# Reading a Helical Binder on a Roseovarius Response Regulator

The surface to be covered is mostly greasy with a charged edge. One target helix offers isoleucines, an alanine and a phenylalanine, with aspartates near its start. Beside it runs a loop rich in proline, with a phenylalanine and an asparagine, leading to a methionine. The target is a response regulator from Roseovarius; the binder is a 72-residue minibinder. Nothing here was measured: every structure, contact and ranking is a computed prediction.

Target sequence: MYKVLHVEDDEDIRAIVDIALSFADDFELKQSPDGPSALKEAETFRPDLLLLDYMMPEMTGSEVYTAISAMPGMDNVKAIYVTAKVGEGFAEGLLSEGALKVITKPFNPMTLPAQLREALSEEDEQVTPSVRYLNG

Starting binder sequence: GESVEEIKKKILWKRYKESMKLLIRLKKVLEERGNIELFKEYFEAIFEADEEEYKKVIEEIEKEIEKLEEEQ

Modelled complex:
Amino acid sequence: MYKVLHVEDDEDIRAIVDIALSFADDFELKQSPDGPSALKEAETFRPDLLLLDYMMPEMTGSEVYTAISAMPGMDNVKAIYVTAKVGEGFAEGLLSEGALKVITKPFNPMTLPAQLREALSEEDEQVTPSVRYLNG
Amino acid sequence: GESVEEIKKKILWKRYKESMKLLIRLKKVLEERGNIELFKEYFEAIFEADEEEYKKVIEEIEKEIEKLEEEQ
């Protein structure tokens, strides 16, 4: 069972992710609409995985990842980005900061649980960063 | 002109917006009846169908919700 904190300001994207993960019994999902709310939620929820939009009001996804990782006992938290932001070098930068994977929005929600499982299962066995995946 | 990738993104965004409320209602109704597998089939159909099939799936979901809500 993985505890997933999804941070996303678009309520429609939050709803789609909630439904997509509801078919899997290996994820416990909580969602926050912004960075400050996510930081508060993480204090009690203690997530294993952050599922992060990058472009949000007040805090970027990277700033959320950094802030939660700095909390007591959270230095091993993992991050996967789900973002509309694309461009040369952007996903590579997030991966170099420690993200397991970058998924671009919009994504096919039928593939999301498998992408999370695959990324999380590989973290124990290798250091090769996940290749950027562009959904079609 | 638009690329194929840009067209696919627009289609997927449109489906998110058009289907969200219906999918939430459908999930609630089918879960109450213990039929989460049928909900999964409709959810998959929304995101895997071509445009003509998509329109039919939306209509089927609307009819299913109305039918089940009336049956009490």

Two binder helices do the touching. On helix 1, Leu12, Trp13 and Tyr16 meet the target's Ile13, Ile16, Pro106 and Phe107, while Lys17 forms salt bridges with target Asp10 and Asp12. On helix 2, Phe39, Phe43 and Phe47 cover target Ile16, Ile19, Phe23, Pro109 and Met110. This is the first baseline. In each round, mutations are made to the current baseline, and a better-ranking design replaces it.

## Leucine in place of Tyr16

Tyr16 sits on binder helix 1, facing the target. What happens if its ring and hydroxyl give way to leucine?

Result: the design ranks worse, and the baseline stays. Tyr16 packs against target Ile13, Ile16 and Pro106 and hydrogen-bonds to the backbone of Phe107; Leu16 keeps only Ile16. Leucine has no hydroxyl to replace that bond, which probably contributes to the loss.

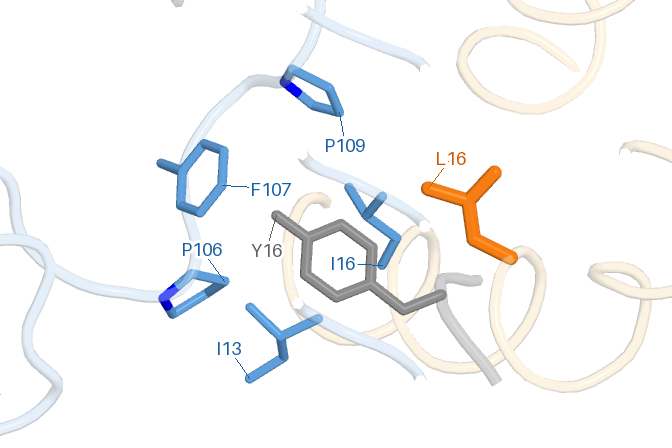
Leucine in place of Tyr16, with the old side chain gray, the new one orange and target residues Ile13, Ile16, Phe107 and Pro109 among those in blue. Here and below, any dashes link polar atoms that lie close in one sampled model; some don't hold up in repeat predictions, and the text doesn't count them.

## Alanine in place of Trp13, arginine in place of Lys17, glycine in place of Ala49, leucine in place of Glu64

The first two positions lie on helix 1 at the interface, Ala49 in a loop and Glu64 on helix 3, both away from the target. How does this set fare?

Result: it ranks better and becomes the baseline. Yet Ala13 only grazes target Pro106, where Trp13 also covered Ile13 and Lys105, and Arg17 loses the salt bridges. Elsewhere, binder Lys9 gains hydrogen bonds to the backbone of Thr104 and Pro106, and Lys40 to that of Ser22. These may compensate, but the four mutations cannot be separated.

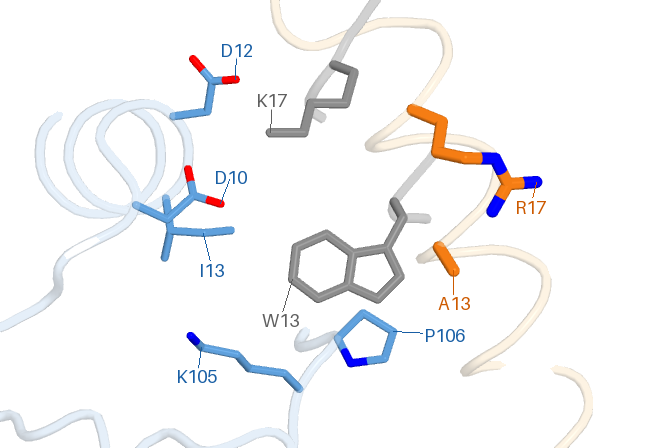
Alanine in place of Trp13 and arginine in place of Lys17, near target Asp10, Asp12, Ile13, Lys105 and Pro106.

## Glycine in place of Ala13, glycine in place of Ile24, arginine in place of Lys27, phenylalanine in place of Lys40

Three of these sit on helix 1 and Lys40 on helix 2, beside target Phe23. Does the new mix help?

Result: it ranks far worse, so the baseline holds. Arg27 adds a salt bridge with target Asp18 and still touches Ile19. Against that, Gly24 drops Ile24's contact with Ala15, and Phe40 keeps Phe23 but loses the hydrogen bond to the backbone of Ser22. Glycine also tends to loosen helices, a possible factor here, though no single mutation can be blamed.

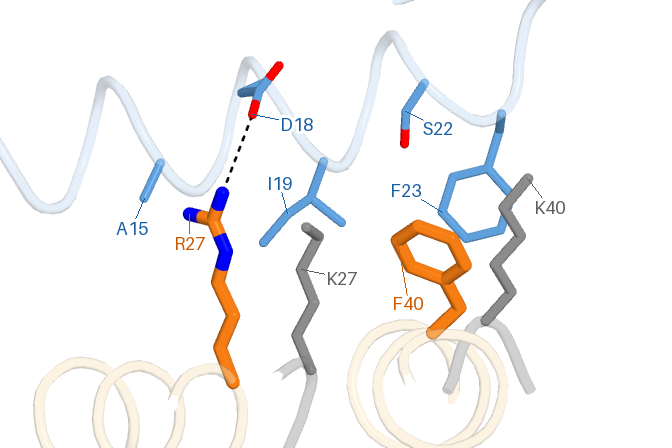
Phenylalanine in place of Lys40 and arginine in place of Lys27, near target Asp18, Ile19, Ser22 and Phe23.

## Proline in place of Met20

Met20 lies on helix 1 against target Asp12 and Ile16. Proline is usually awkward inside a helix; what does it do here?

Result: the design ranks better, and Pro20 joins the baseline. It touches the same two target residues as Met20. Around it, Tyr16 regains Ile13 and reaches Pro109, and Phe39 regains Phe23, while Lys9 loses its hydrogen bonds. The broader greasy contact may help, but the contacts do not settle why.

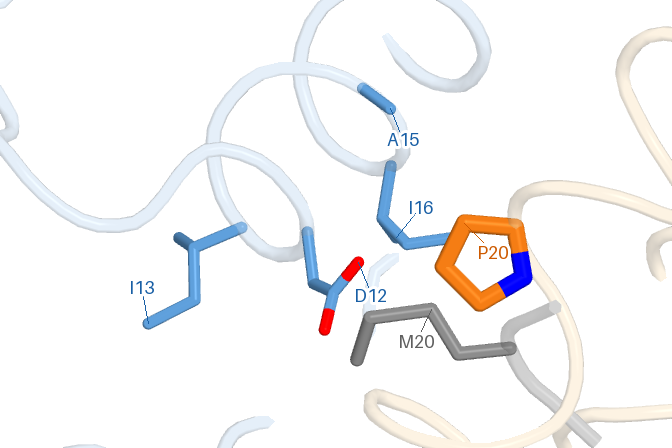
Proline in place of Met20, near target Asp12, Ile13, Ala15 and Ile16.

## Leucine in place of Phe47

Phe47, on helix 2, rests on target Ile16 and Pro109. Can a smaller greasy side chain do its job?

Result: this one ranks far worse, and Phe47 remains. Leu47 holds Pro109 and adds Met110 but gives up Ile16. Neighbouring Phe43 also loses Ile16 and Ala20, and Leu12 loses Phe107. Leucine's smaller, non-aromatic side chain probably fills this spot less well.

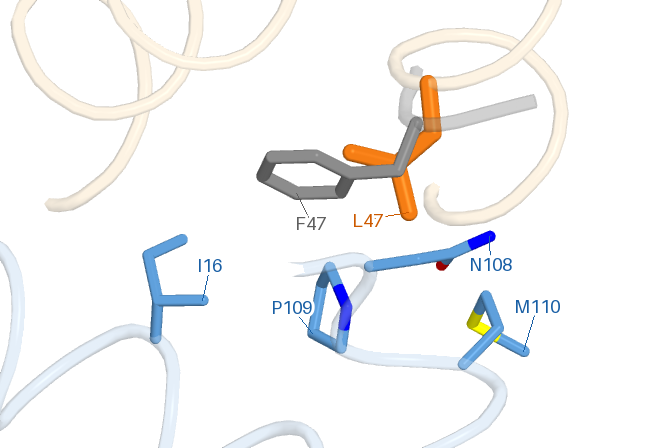
Leucine in place of Phe47, near target Ile16, Asn108, Pro109 and Met110.

## Tyrosine in place of Leu12, proline in place of Leu23, phenylalanine in place of Glu44

Leu12 touches target Pro106 and Phe107, Leu23 touches Ile19, and Glu44, on helix 2, touches Met110. What if all three change?

Result: the trio ranks far worse and is dropped. Tyr12 and Phe44 make no lasting contact with the target, and Pro23 moves to Asp12. Tyr16 also loses Ile13, Pro109 and its hydrogen bond to the backbone of Phe107. Proline may disturb helix 1, but the mutations arrive together, so the cause stays open.

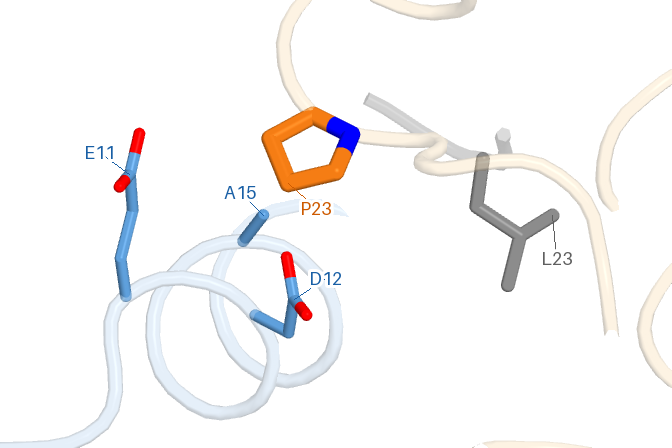
Proline in place of Leu23, with the old binder laid onto the new pose, near target Glu11, Asp12 and Ala15.

## Asparagine in place of Pro20

Position 20 comes up again, now with a polar side chain facing target Asp12 and Ile16. Is a possible hydrogen bond worth more than proline?

Result: the answer is a far worse rank, and Pro20 stays. Asn20 keeps both packing contacts and even adds a hydrogen bond to Asp12. The listed contacts therefore do not explain the drop.

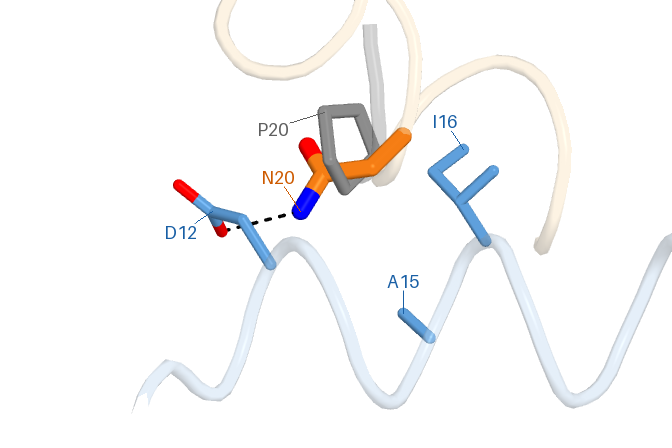
Asparagine in place of Pro20, near target Asp12, Ala15 and Ile16.

## Tryptophan in place of Leu12

Leu12 sits against the target loop. Would a much larger aromatic ring serve better?

Result: the design ranks worse, leaving the baseline unchanged. Trp12 keeps Pro106 and Phe107 and spreads to target Asn108, Asn135 and Gly136. More contact does not mean a better prediction; the bulk may simply be a poor fit for this spot.

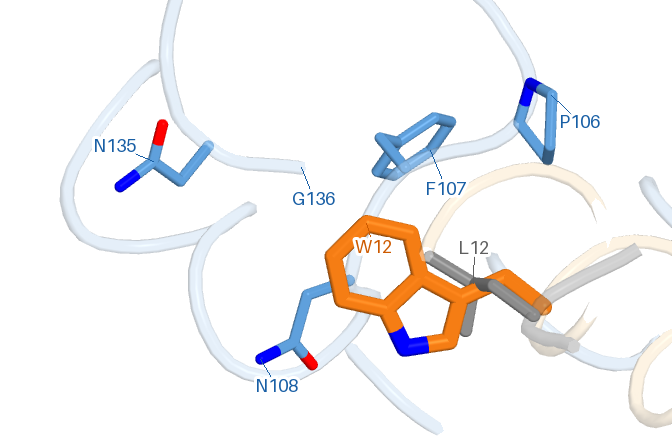
Tryptophan in place of Leu12, near target Pro106, Phe107, Asn108, Asn135 and Gly136.

## Valine in place of Leu23, asparagine in place of Phe39, phenylalanine in place of Glu48

In the baseline, Leu23 touches target Ile19, Phe39 covers Ile19 and Phe23, and Glu48 hydrogen-bonds to Asn108 and touches Met110. How does the triple change rank?

Result: far worse, with nothing carried forward. The predicted placement is too uncertain for its contacts to be read. Polar Asn39 seems ill suited to a greasy patch, but its share cannot be isolated.

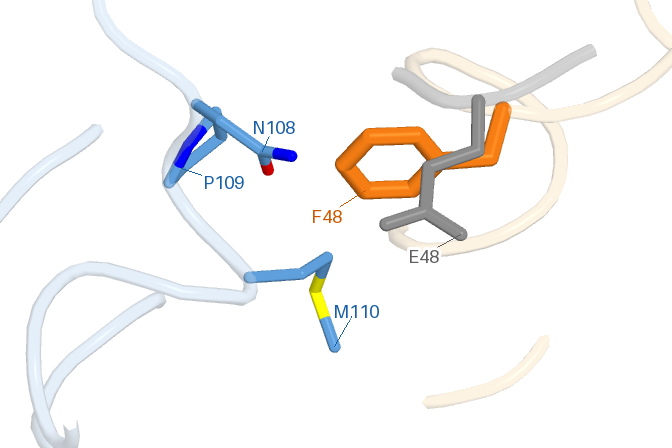
Phenylalanine in place of Glu48, near target Asn108, Pro109 and Met110.

## Arginine in place of Lys9, asparagine in place of Tyr16, leucine in place of Phe47

Lys9 touches target Pro106; the other two positions are now familiar. What does the combination do?

Result: it ranks far worse, and the baseline stands. No reliable docked arrangement emerges, so the new contacts are unknown. Losing two aromatic rings from a greasy interface is a plausible reason, with the effect of Arg9 unresolved.

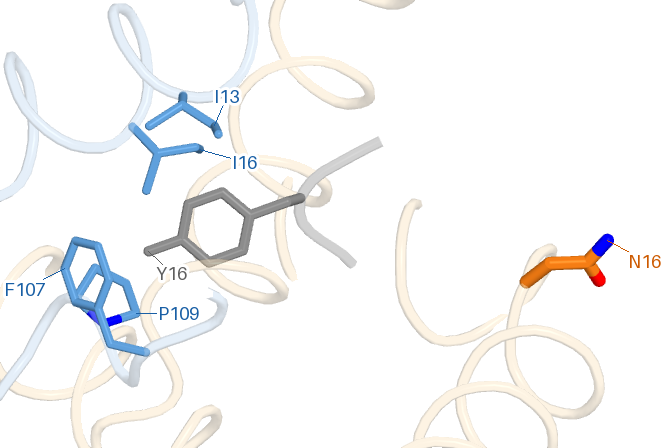
Asparagine in place of Tyr16, with the variant laid onto the earlier design's pose, near target Ile13, Ile16, Phe107 and Pro109.

## Aspartate in place of Lys9, methionine in place of Ala13, lysine in place of Phe43

Phe43, on helix 2, spans target Ile16, Ile19, Ala20, Phe23, Pro109 and Met110. Can charge replace it while helix 1 changes too?

Result: the set ranks far worse and is set aside. Asp9 gains a salt bridge with target Lys85, and Arg17 gains salt bridges with Asp10 and Asp12. Lys43, however, keeps only Ile19 and Met110, plus a hydrogen bond to Ile19's backbone. A charged side chain probably suits this greasy patch poorly, though the mutations remain entangled.

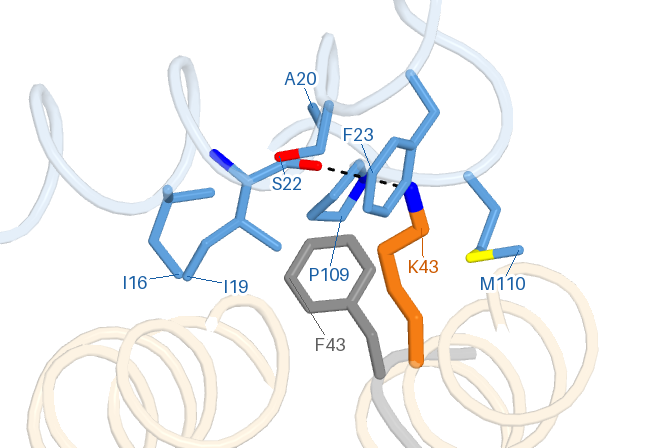
Lysine in place of Phe43, near target Ile16, Ile19, Ala20, Phe23, Pro109 and Met110.

## Methionine in place of Lys9, glutamate in place of Leu23, leucine in place of Phe43, methionine in place of Glu48

This round keeps position 43 greasy but removes its ring, and changes three other contact positions. Is that enough?

Result: it ranks far worse, so none of the four is kept. The model cannot place this binder with confidence, leaving no contacts to compare. Glu23 puts charge where Leu23 met target Ile19, one possible problem among several.

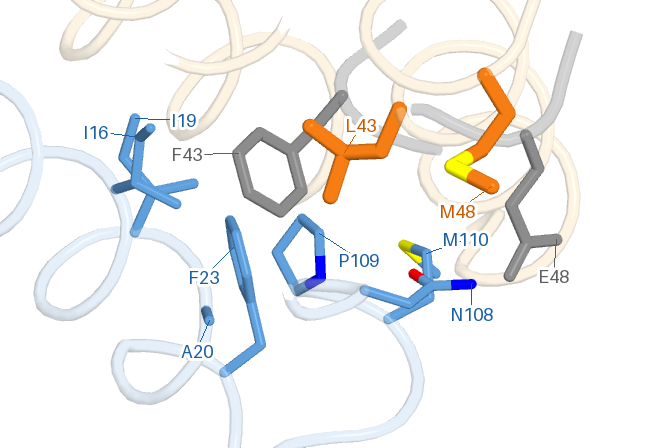
Leucine in place of Phe43 and methionine in place of Glu48, near target Ile16, Ile19, Phe23, Asn108 and Met110.

## Arginine in place of Lys9, isoleucine in place of Ala13, leucine in place of Phe47, lysine in place of Glu48

Here the changes span both contacting helices. Where does the binder settle?

Result: the design ranks far worse, and its pose shifts. Arg9, Ile13 and Lys48 have no lasting target contact, while Leu47 moves from Ile16 and Pro109 to Pro106, Phe107 and Asn108. The loss of Phe47 may matter, as leucine there alone also ranks far worse.

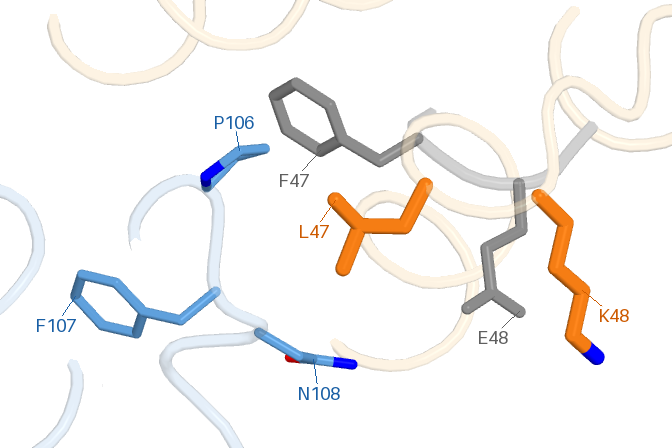
Leucine in place of Phe47 and lysine in place of Glu48, with the old binder laid onto the new pose, near target Pro106, Phe107 and Asn108.

## Valine in place of Ile24, leucine in place of Val29, lysine in place of Glu44

Ile24 grazes target Ala15, Val29 has no target contact, and Glu44 rests on Met110. Do these modest swaps matter?

Result: the design ranks better, and all three mutations enter the baseline. Val24 makes only faint contact with Ala15 and Ile19, Leu29 touches nothing on the target, and Lys44 still packs against Met110. Binder Lys27 gains Ile19. The contacts barely change, so they explain little.

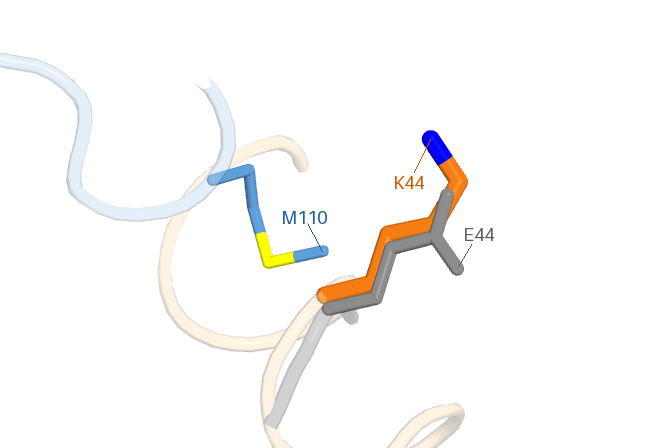
Lysine in place of Glu44, near target Met110.

## Valine in place of Ile65

Ile65 is on helix 3, away from the target. Does trimming it register at all?

Result: the design ranks about the same, and the baseline keeps Ile65. Neither side chain has lasting target contact; Tyr16 merely gains Pro106. A small greasy-for-greasy change far from the interface plausibly has little effect.

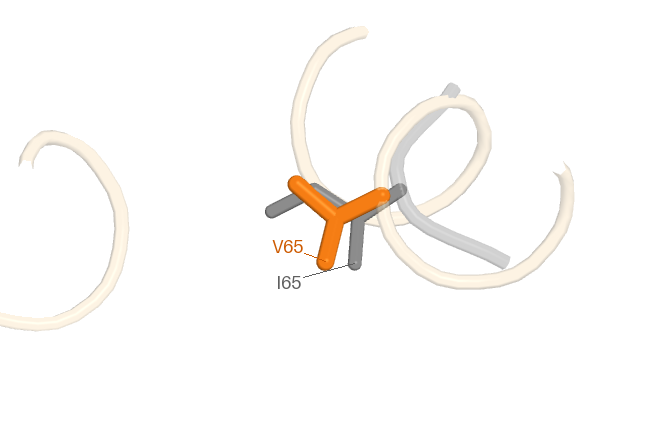
Valine in place of Ile65, with no target residue close enough to be drawn.

## Phenylalanine in place of Tyr16, tryptophan in place of Pro20, isoleucine in place of Lys44

Phe16 keeps a ring without the hydroxyl, Trp20 adds bulk, and Ile44 removes charge. Does the interface accept them?

Result: together they rank far worse, and the baseline survives. Phe16 packs against target Ala15, Ile16 and Ile19 but loses the hydrogen bond to Phe107's backbone. Trp20 trades Ile16 for Glu11 and Ala15, Ile44 loses Met110, and Leu12 loses Pro106 and Phe107. The missing hydroxyl may contribute, but its effect is not isolated.

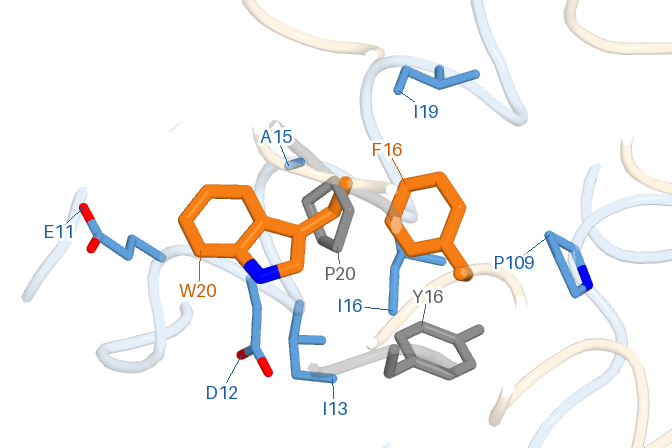
Phenylalanine in place of Tyr16 and tryptophan in place of Pro20, near target Glu11, Asp12, Ile13, Ile16 and Pro109.

## The final design

The best design is the baseline set by valine at 24, leucine at 29 and lysine at 44, together with the earlier accepted mutations. It ranks far better than the start, with a confidently predicted interface.

Final binder sequence: GESVEEIKKKILAKRYRESPKLLVRLKKLLEERGNIELFKEYFKAIFEGDEEEYKKVIEEIEKLIEKLEEEQ

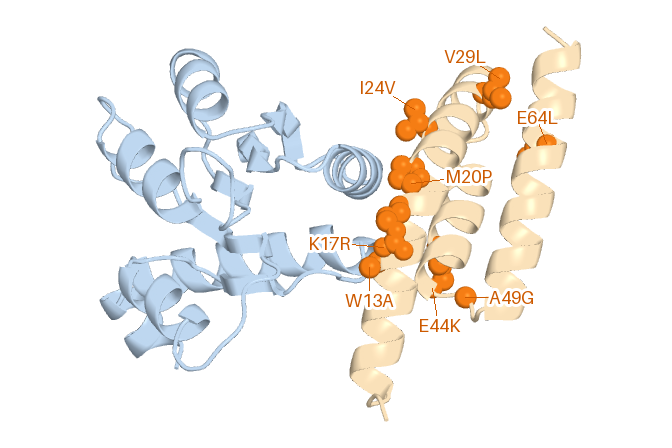
The whole final complex, with the target pale blue, the binder pale orange and the side chains that differ from the start shown as orange spheres.

## What this target wants from a binder

The predictions favor large aromatics on helix 2. Phe47 has the clearest support, since leucine alone there ranks far worse. Phe43 covers the widest greasy patch; lysine and leucine both appear only in poorly ranked sets, so the case is suggestive. Phe39 has similar, thinner support.

On helix 1, they favor tyrosine at 16, which combines packing with a hydrogen bond to the backbone of target Phe107, and leucine at 12, where tryptophan alone ranks worse. Proline at 20 ranks above methionine and asparagine in single swaps, for reasons the contacts leave unclear.

Evidence is softer elsewhere. Small Ala13, Lys9, Leu23 and Glu48 belong to the best design, but their replacements were tried only in groups. Lys44 also arrived in a group.

What to avoid, then, is shrinking Phe47, enlarging Leu12 or removing Tyr16's hydroxyl-bearing ring, and, more tentatively, placing charge at position 43. Nor should an added contact be taken as a gain: Asn20 and Trp12 both add contacts and still rank lower.